# Swaps in a minibinder against a YkgJ family cysteine cluster protein

Target, a YkgJ family cysteine cluster protein from Acidobacteriota: MITDLVQIKLLGEKKRDENQRFRKHMKARHHSDRILRRIGEEVEAQIDCLQCANCCRVATAKLNERDVERLAKHLRIKPARFLADFTEKSEEEGLILKRDRKTGCVFLHGNECTVYDARPESCQKFPHIVRGNGSIASRMWEFVDRACYCPIVYNSLEAFKDELKFQR

Starting minibinder, 72 residues: QQQLSSDSPEFAEMLARMRAITADYERRAGAGDADALVDYRVAMLKLFAEYKPFFFHDAAYHDLYRAFMRSQ

Folding the sequences together gives this model.
């Protein structure tokens, strides 16, 4: 289990080609999505996201209408003010929390999400291995990138390779 | 974007703007303005967001933000 974020970045980037080959390996063979999700659960249980916060630095936080209402209530402001001041539109993701390229999500301060108890659904389900829609194989394109910054994804992919007897 | 510290003129500017936001709140709340508190919260959150790229690594900045959030 590797949890150091400098090592995760280095290993994930180094293994991009390997992980793309693994994505193709998964598509070409039968496997149990339920078994892979259980492996993902076991990896996730060993990693404390409250202490990590790296997705807050590097990823977008997609919002739905209920997320806006929950966050506005948490901050004790009206939803219209929340939308005006703390959200932006992403070409690829739609409505997201405002973020800065270098410092991440507007609510990330230091290494802490200061609205953690009211997190968007997408943040609650991140990295979406266990809680994602569709098969893990169909979503592997997301996980190749996420393995470069999320310890849960990196270690889950390594465990999936062992389970599926992938030749590295 | 250059990382700055709590002894920079930019930090002093942020503190001055925080005081101005607080003074506006106190004046409006004293006058019975029902929107004063919500406007204060929004103005403070926006101020912190504006300065975050400059002070992201500065402990005094994050201590101020945490103190504000706890007071809400």

The site has two parts. Target Leu75, Ile77 and Phe86 form a hydrophobic patch bordered by charged Arg76, Lys78, Arg81 and Asp85, and binder helix 3 lies across it. Target loops between Asp100 and Thr114 meet the end of that helix, the following loop and helix 4. All structures and outcomes here are computed predictions, untested by experiment.

The starting design is the first reference.

## D7S+M69R

Binder Asp7, in helix 1, has no steady target contact, while Met69, in helix 4, grazes target Leu75 and Thr114. Introduce D7S+M69R and what you get is an improvement in predicted binding. Arg69 hydrogen-bonds to target His74 and the Thr114 backbone, while Ser7 stays off the interface. Arginine's long, polar side chain is the likelier cause, though the swaps are not separated. This candidate becomes the reference.

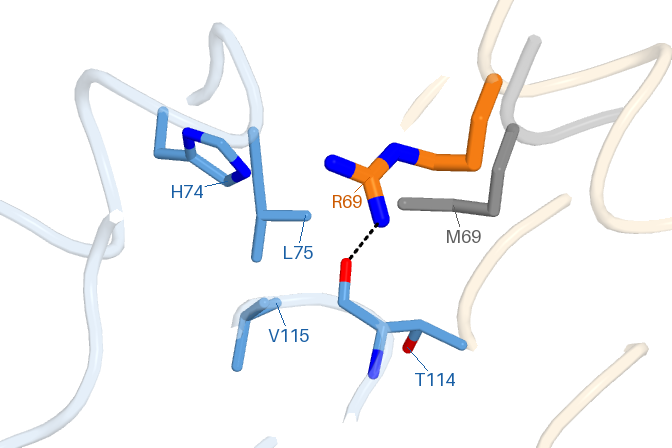
M69R beside target His74, Leu75 and Thr114, with the old side chain gray, the new one orange and target residues blue. Throughout, dashed lines are the polar contacts of just the one model drawn; the text goes by what most predictions agree on, which may be fewer bonds.

## L37D+F56R+R69M

Binder Leu37, in helix 3, lacks steady target contacts. Loop residue Phe56 rests against target Thr103 and shares a backbone hydrogen bond with Gly110, and binder Arg69 bonds to target His74 and Thr114. Bearing these swaps, the binder is predicted to bind far less strongly. No reliable pose emerges, so new contacts cannot be read. Losing the Phe56 ring and the Arg69 bonds may both matter.

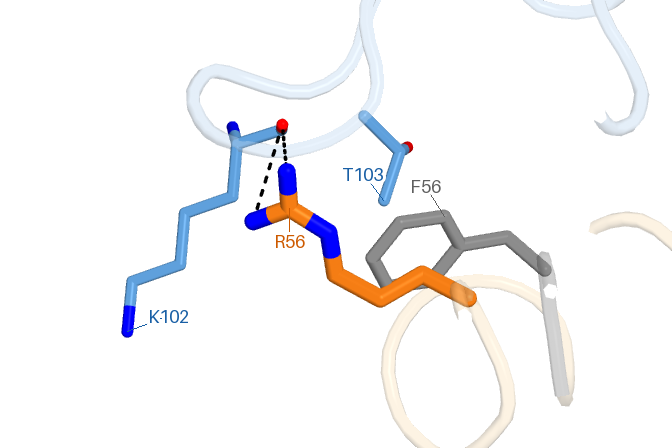
F56R beside target Lys102 and Thr103.

## D35W+Y65H

Binder Asp35, in helix 3, forms a salt bridge with target Lys78. Binder Tyr65, in helix 4, lies against target His109 and Thr114, hydrogen-bonding to the latter. D35W+Y65H appears highly detrimental to predicted binding. The binder's placement becomes uncertain, perhaps because tryptophan cannot pair with the charge and histidine lacks tyrosine's reach.

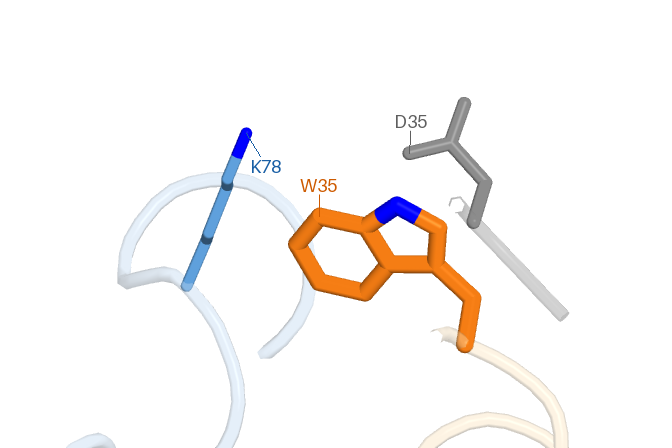
D35W beside target Lys78.

## V42T+P53T+Y61T

In binder helix 3, Val42 sits against target Ile77 and Arg81, and Pro53 brushes target Asp100 and Thr103. Binder Tyr61, in helix 4, leans on target His109. Introduce these threonines and what you get is a steep decline in predicted binding. There is no dependable pose. A hydroxyl beside the hydrophobic patch and a missing aromatic ring are plausible causes.

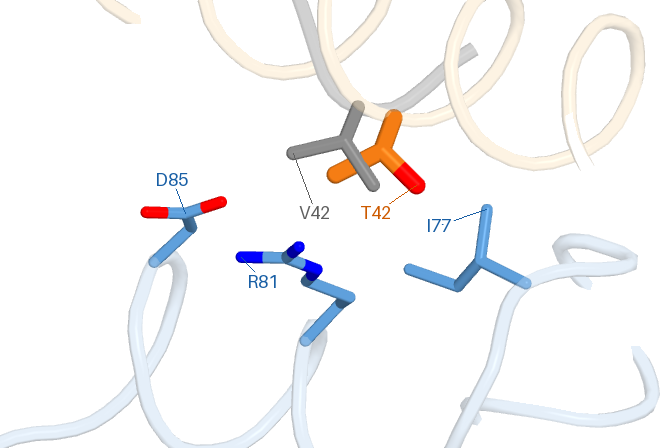
V42T beside target Ile77, Arg81 and Asp85.

## V42A+K52Y+Y65F

Binder Lys52, in helix 3, hydrogen-bonds to the target backbone at Cys105 and Leu108 and touches His109. Binder Val42 meets target Ile77 and Arg81, and binder Tyr65 bonds to target Thr114. With these swaps, the binder is expected to bind much more weakly. It cannot be placed confidently. Each swap plausibly removes something useful: valine's bulk, lysine's amino group or tyrosine's hydroxyl.

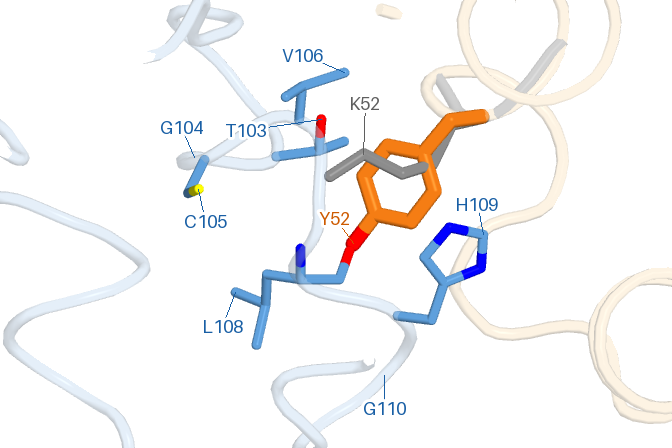
K52Y laid onto the reference pose, near target Cys105, Leu108 and His109.

## R41Y+V42E+P53Y

Binder Arg41, in helix 3, lies against target Arg76 and Ile77, bonding to the Arg76 backbone despite their like charges. Binder Val42 also covers Ile77, and binder Pro53 skims the target loops. R41Y+V42E+P53Y appears very damaging to modelled binding. The pose is unresolved. Any relief of charge repulsion may be outweighed by losing the backbone bond and putting a carboxylate against a hydrophobic surface.

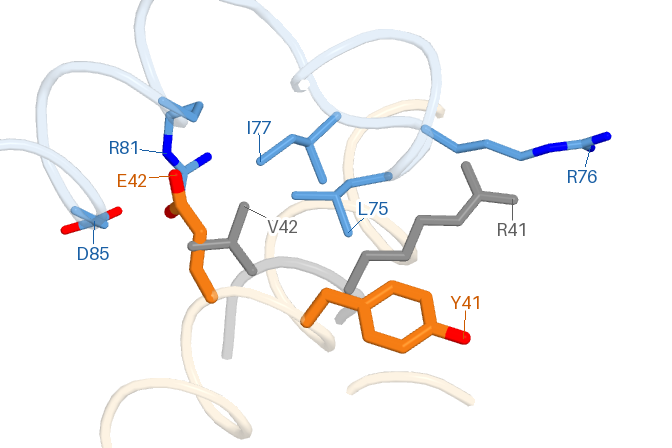
R41Y+V42E laid onto the reference pose, near target Arg76, Ile77 and Arg81.

## P53N+Y65H

Binder Pro53 makes only glancing contact, whereas Tyr65 engages target His109 and Thr114. Introduce P53N+Y65H and predicted binding falls sharply. No trustworthy pose results. Y65H is shared with an earlier large loss, which suggests that the tyrosine matters, although replacing proline could also reshape the end of helix 3.

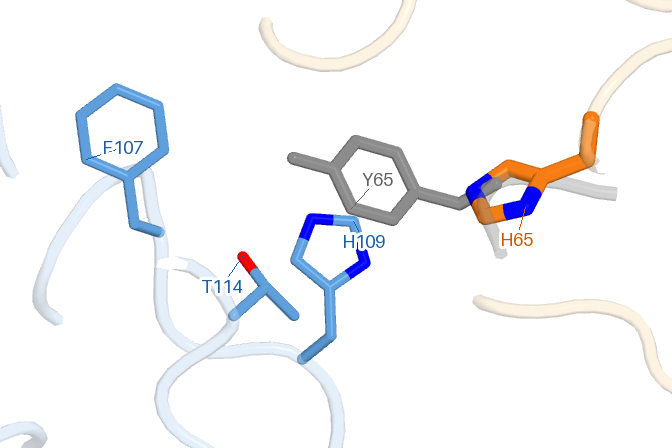
Y65H laid onto the reference pose, near target Phe107, His109 and Thr114.

## A34D+K52P+R69M

Binder loop residue Ala34 has no steady target contact, while Lys52 and Arg69 hydrogen-bond near target Leu108 and His74, respectively. Bearing these swaps, the binder is computed to bind far less strongly. Its position is uncertain. Proline cannot replace lysine's hydrogen bonds and may distort helix 3, probably compounding the loss of Arg69.

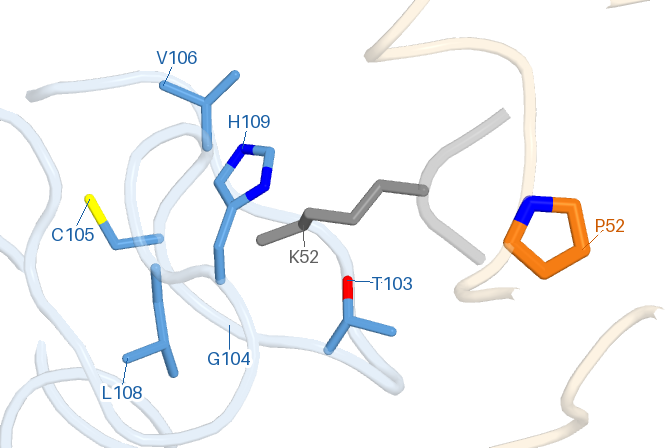
K52P laid onto the reference pose, near target Cys105, Leu108 and His109.

## R19E+H57D

Neither binder Arg19, in helix 2, nor His57, in a loop, steadily touches the target. R19E+H57D appears detrimental to predicted binding. The new residues make no steady contact either, and binder Lys52 gains packing against target Val106. The contacts do not explain the decline.

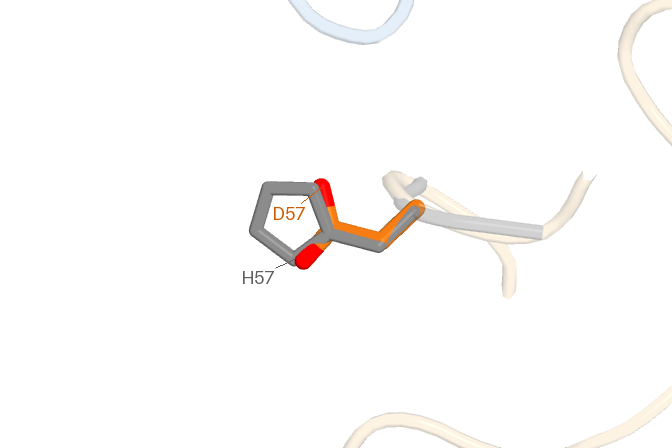
H57D, with no target residue close enough to draw.

## K46Q+R69M

Binder Lys46, in helix 3, lies against target Asp85 and Phe86 and forms a salt bridge with the aspartate. Binder Arg69 bonds to target His74 and Thr114. Introduce K46Q+R69M and what you get is a large drop in expected binding. No reliable pose remains. Since the starting design docks with Met69, losing the salt bridge probably contributes.

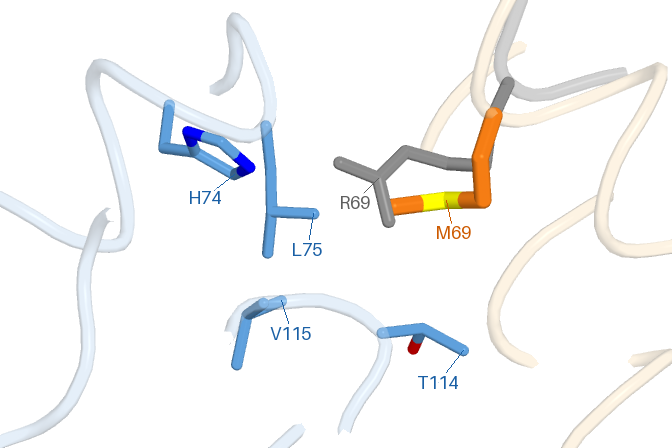
R69M beside target His74, Leu75 and Thr114.

## D39Q+Y65T

Binder Asp39, in helix 3, pairs with target Arg81, and binder Tyr65 contacts target His109 and Thr114. Carrying these swaps, the binder is predicted to hold the target much more weakly. The docking is uncertain. Glutamine lacks the charge for a salt bridge, and threonine is probably too short to stand in for tyrosine.

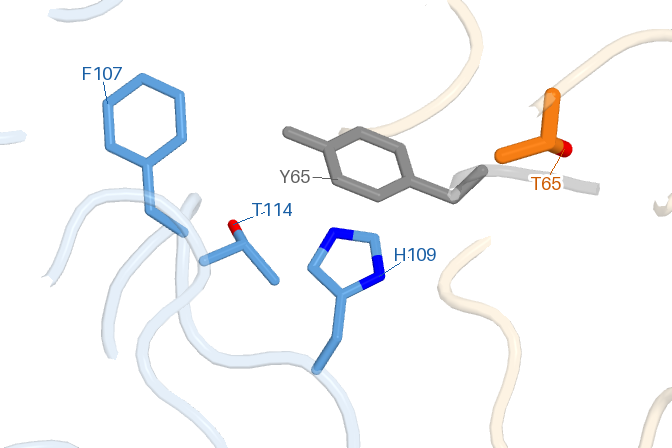
Y65T laid onto the reference pose, near target His109 and Thr114.

## V38F+K52Y

Binder Val38, in helix 3, lightly touches target Ile77 and Lys78, while binder Lys52 bonds to the target loop backbone. V38F+K52Y appears strongly detrimental to computed binding. No convincing pose is found. Either ring could crowd the interface, and every replacement of Lys52 so far accompanies a large loss. The reference still carries only D7S+M69R.

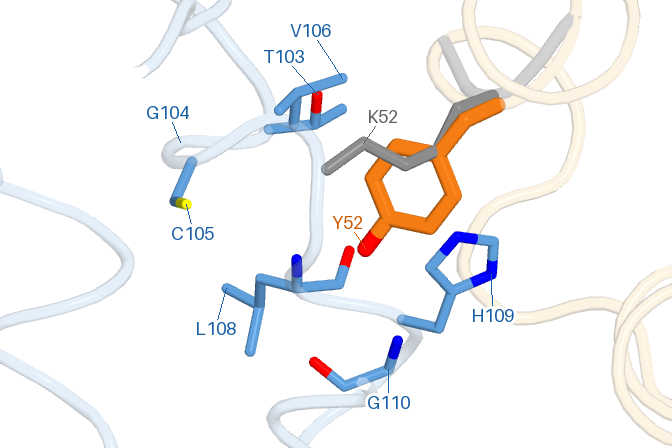
K52Y laid onto the reference pose, near target Cys105, Val106 and Leu108.

## V38E+F56E+D58N

Binder Val38 grazes target Ile77 and Lys78. In the binder loop, Phe56 contacts target Thr103 and Gly110, and Asp58 has no steady partner. Introduce V38E+F56E+D58N and what you get is a large improvement in predicted binding.

Binder Glu38 nestles against target Ile77 and Lys78, forming a salt bridge with the lysine and a hydrogen bond to its backbone. Binder Glu56 keeps the old contacts, adds packing against target His109 and Gly110, and bonds further to the Gly110 backbone. Binder Lys52 trades its bond to target Cys105 for one to Thr103 and settles against Val106 and Leu108. Binder Asp35 loses its salt bridge, and His62 its hydrogen bond to target His109.

The glutamates probably suit the backbone NH groups and positive charge on offer, but no single swap can be credited. This candidate becomes the reference.

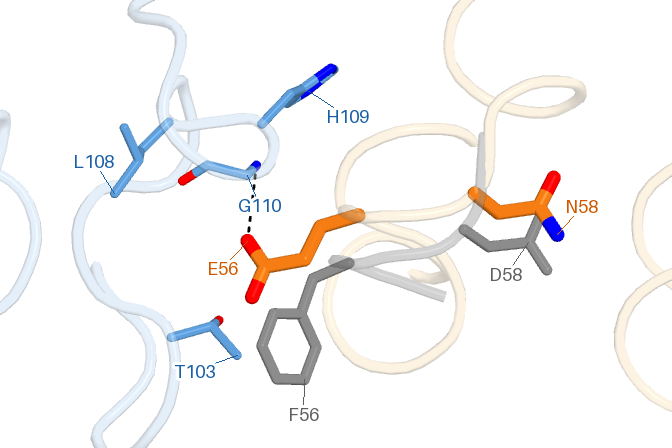
F56E+D58N with target Thr103, Leu108, His109 and Gly110.

## N58D+R69M

Binder Asn58 has no steady target contact, while Arg69 now bonds to the side chain and backbone of target His74 and rests on Leu75. Bearing both reversions, the binder is predicted to bind less strongly. Asp58 stays off the interface, and Met69 only brushes target Leu75 and Thr114. Binder Glu56 loses its added contacts, although Lys52 and Tyr65 regain bonds to target Cys105 and Thr114. Losing Arg69 is a likely cause, but Asp58 might also repel Glu56.

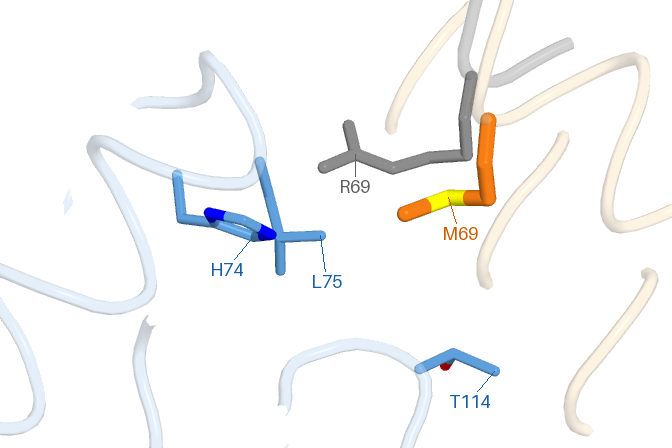
R69M near target His74, Leu75 and Thr114.

## V42A+L45P+Y61R

Binder Leu45, in helix 3, covers target Leu75, Ile77 and Phe86. Binder Val42 meets target Ile77 and Arg81, and binder Tyr61 meets target His109. V42A+L45P+Y61R appears severely detrimental to predicted binding. The binder has no dependable placement. A mid-helix proline probably disrupts both the helix and its hydrophobic packing, and the other swaps may add to the cost.

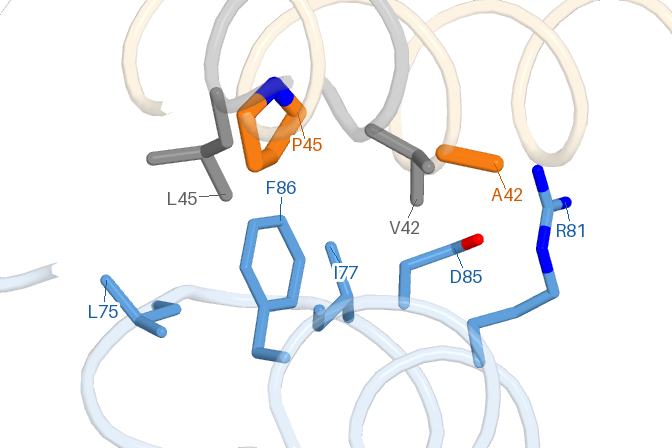
V42A+L45P laid onto the reference pose, near target Leu75, Ile77 and Phe86.

## E38D+P53Y

Binder Glu38 engages target Ile77 and Lys78, while binder Pro53 skims target Asp100 and Thr103. Introduce E38D+P53Y and modelled binding declines. Asp38 still touches Lys78 and bonds to its backbone, but leaves Ile77 and forms its salt bridge with target Arg81 instead. Tyr53 makes no steady contact. Binder Lys52 loses its hold on target Thr103 and Val106 while regaining Cys105, and binder Val42 and Phe55 pick up target Asp85 and His109, respectively. Either the shorter acid or a shifted helix end could explain the result.

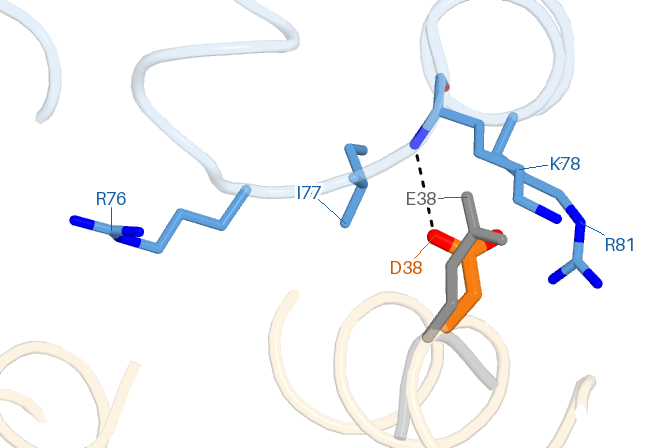
E38D beside target Ile77, Lys78 and Arg81.

## The resulting design and what the target wants

The best design overall carries D7S+V38E+F56E+D58N+M69R. Its modelled interface is confident, and it is predicted to bind far better than the start.

Final sequence: QQQLSSSSPEFAEMLARMRAITADYERRAGAGDADALEDYRVAMLKLFAEYKPFFEHNAAYHDLYRAFRRSQ

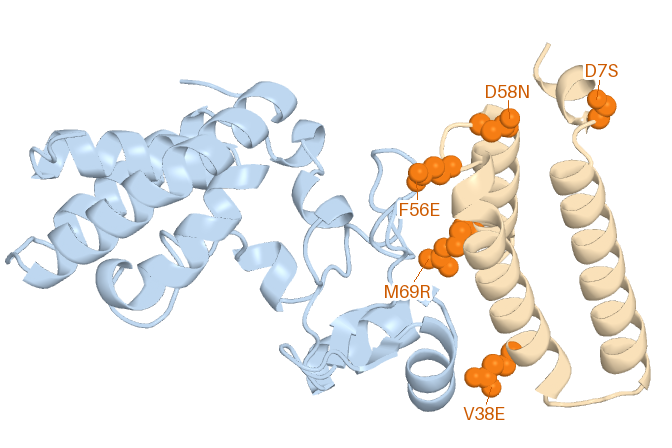
The final complex, with the target pale blue, the binder pale orange and side chains that differ from the start as orange spheres.

Every candidate combines swaps, so preferences at single positions are inferences. The predictions favor an unbroken binder helix 3 with hydrophobic Val42 and Leu45 over the target's Leu75, Ile77 and Phe86 patch. Around it they favor complementary charges: binder Glu38, Asp39 and Lys46 facing target Lys78, Arg81 and Asp85, respectively.

They also favor long polar side chains that reach the target backbone: binder Arg41 to target Arg76, Lys52 to target Thr103 and Leu108, Glu56 to target Gly110, and Arg69 to target His74. Binder Tyr61 and Tyr65 supply aromatic packing against target His109.

The predictions argue against new prolines in helix 3, smaller or polar residues at binder position 42, neutralizing Asp39 or Lys46, and replacing Lys52, Tyr61, Tyr65 or Arg69. Pro53 also seems best kept, since every candidate that changes it fares worse despite its light contact with the target.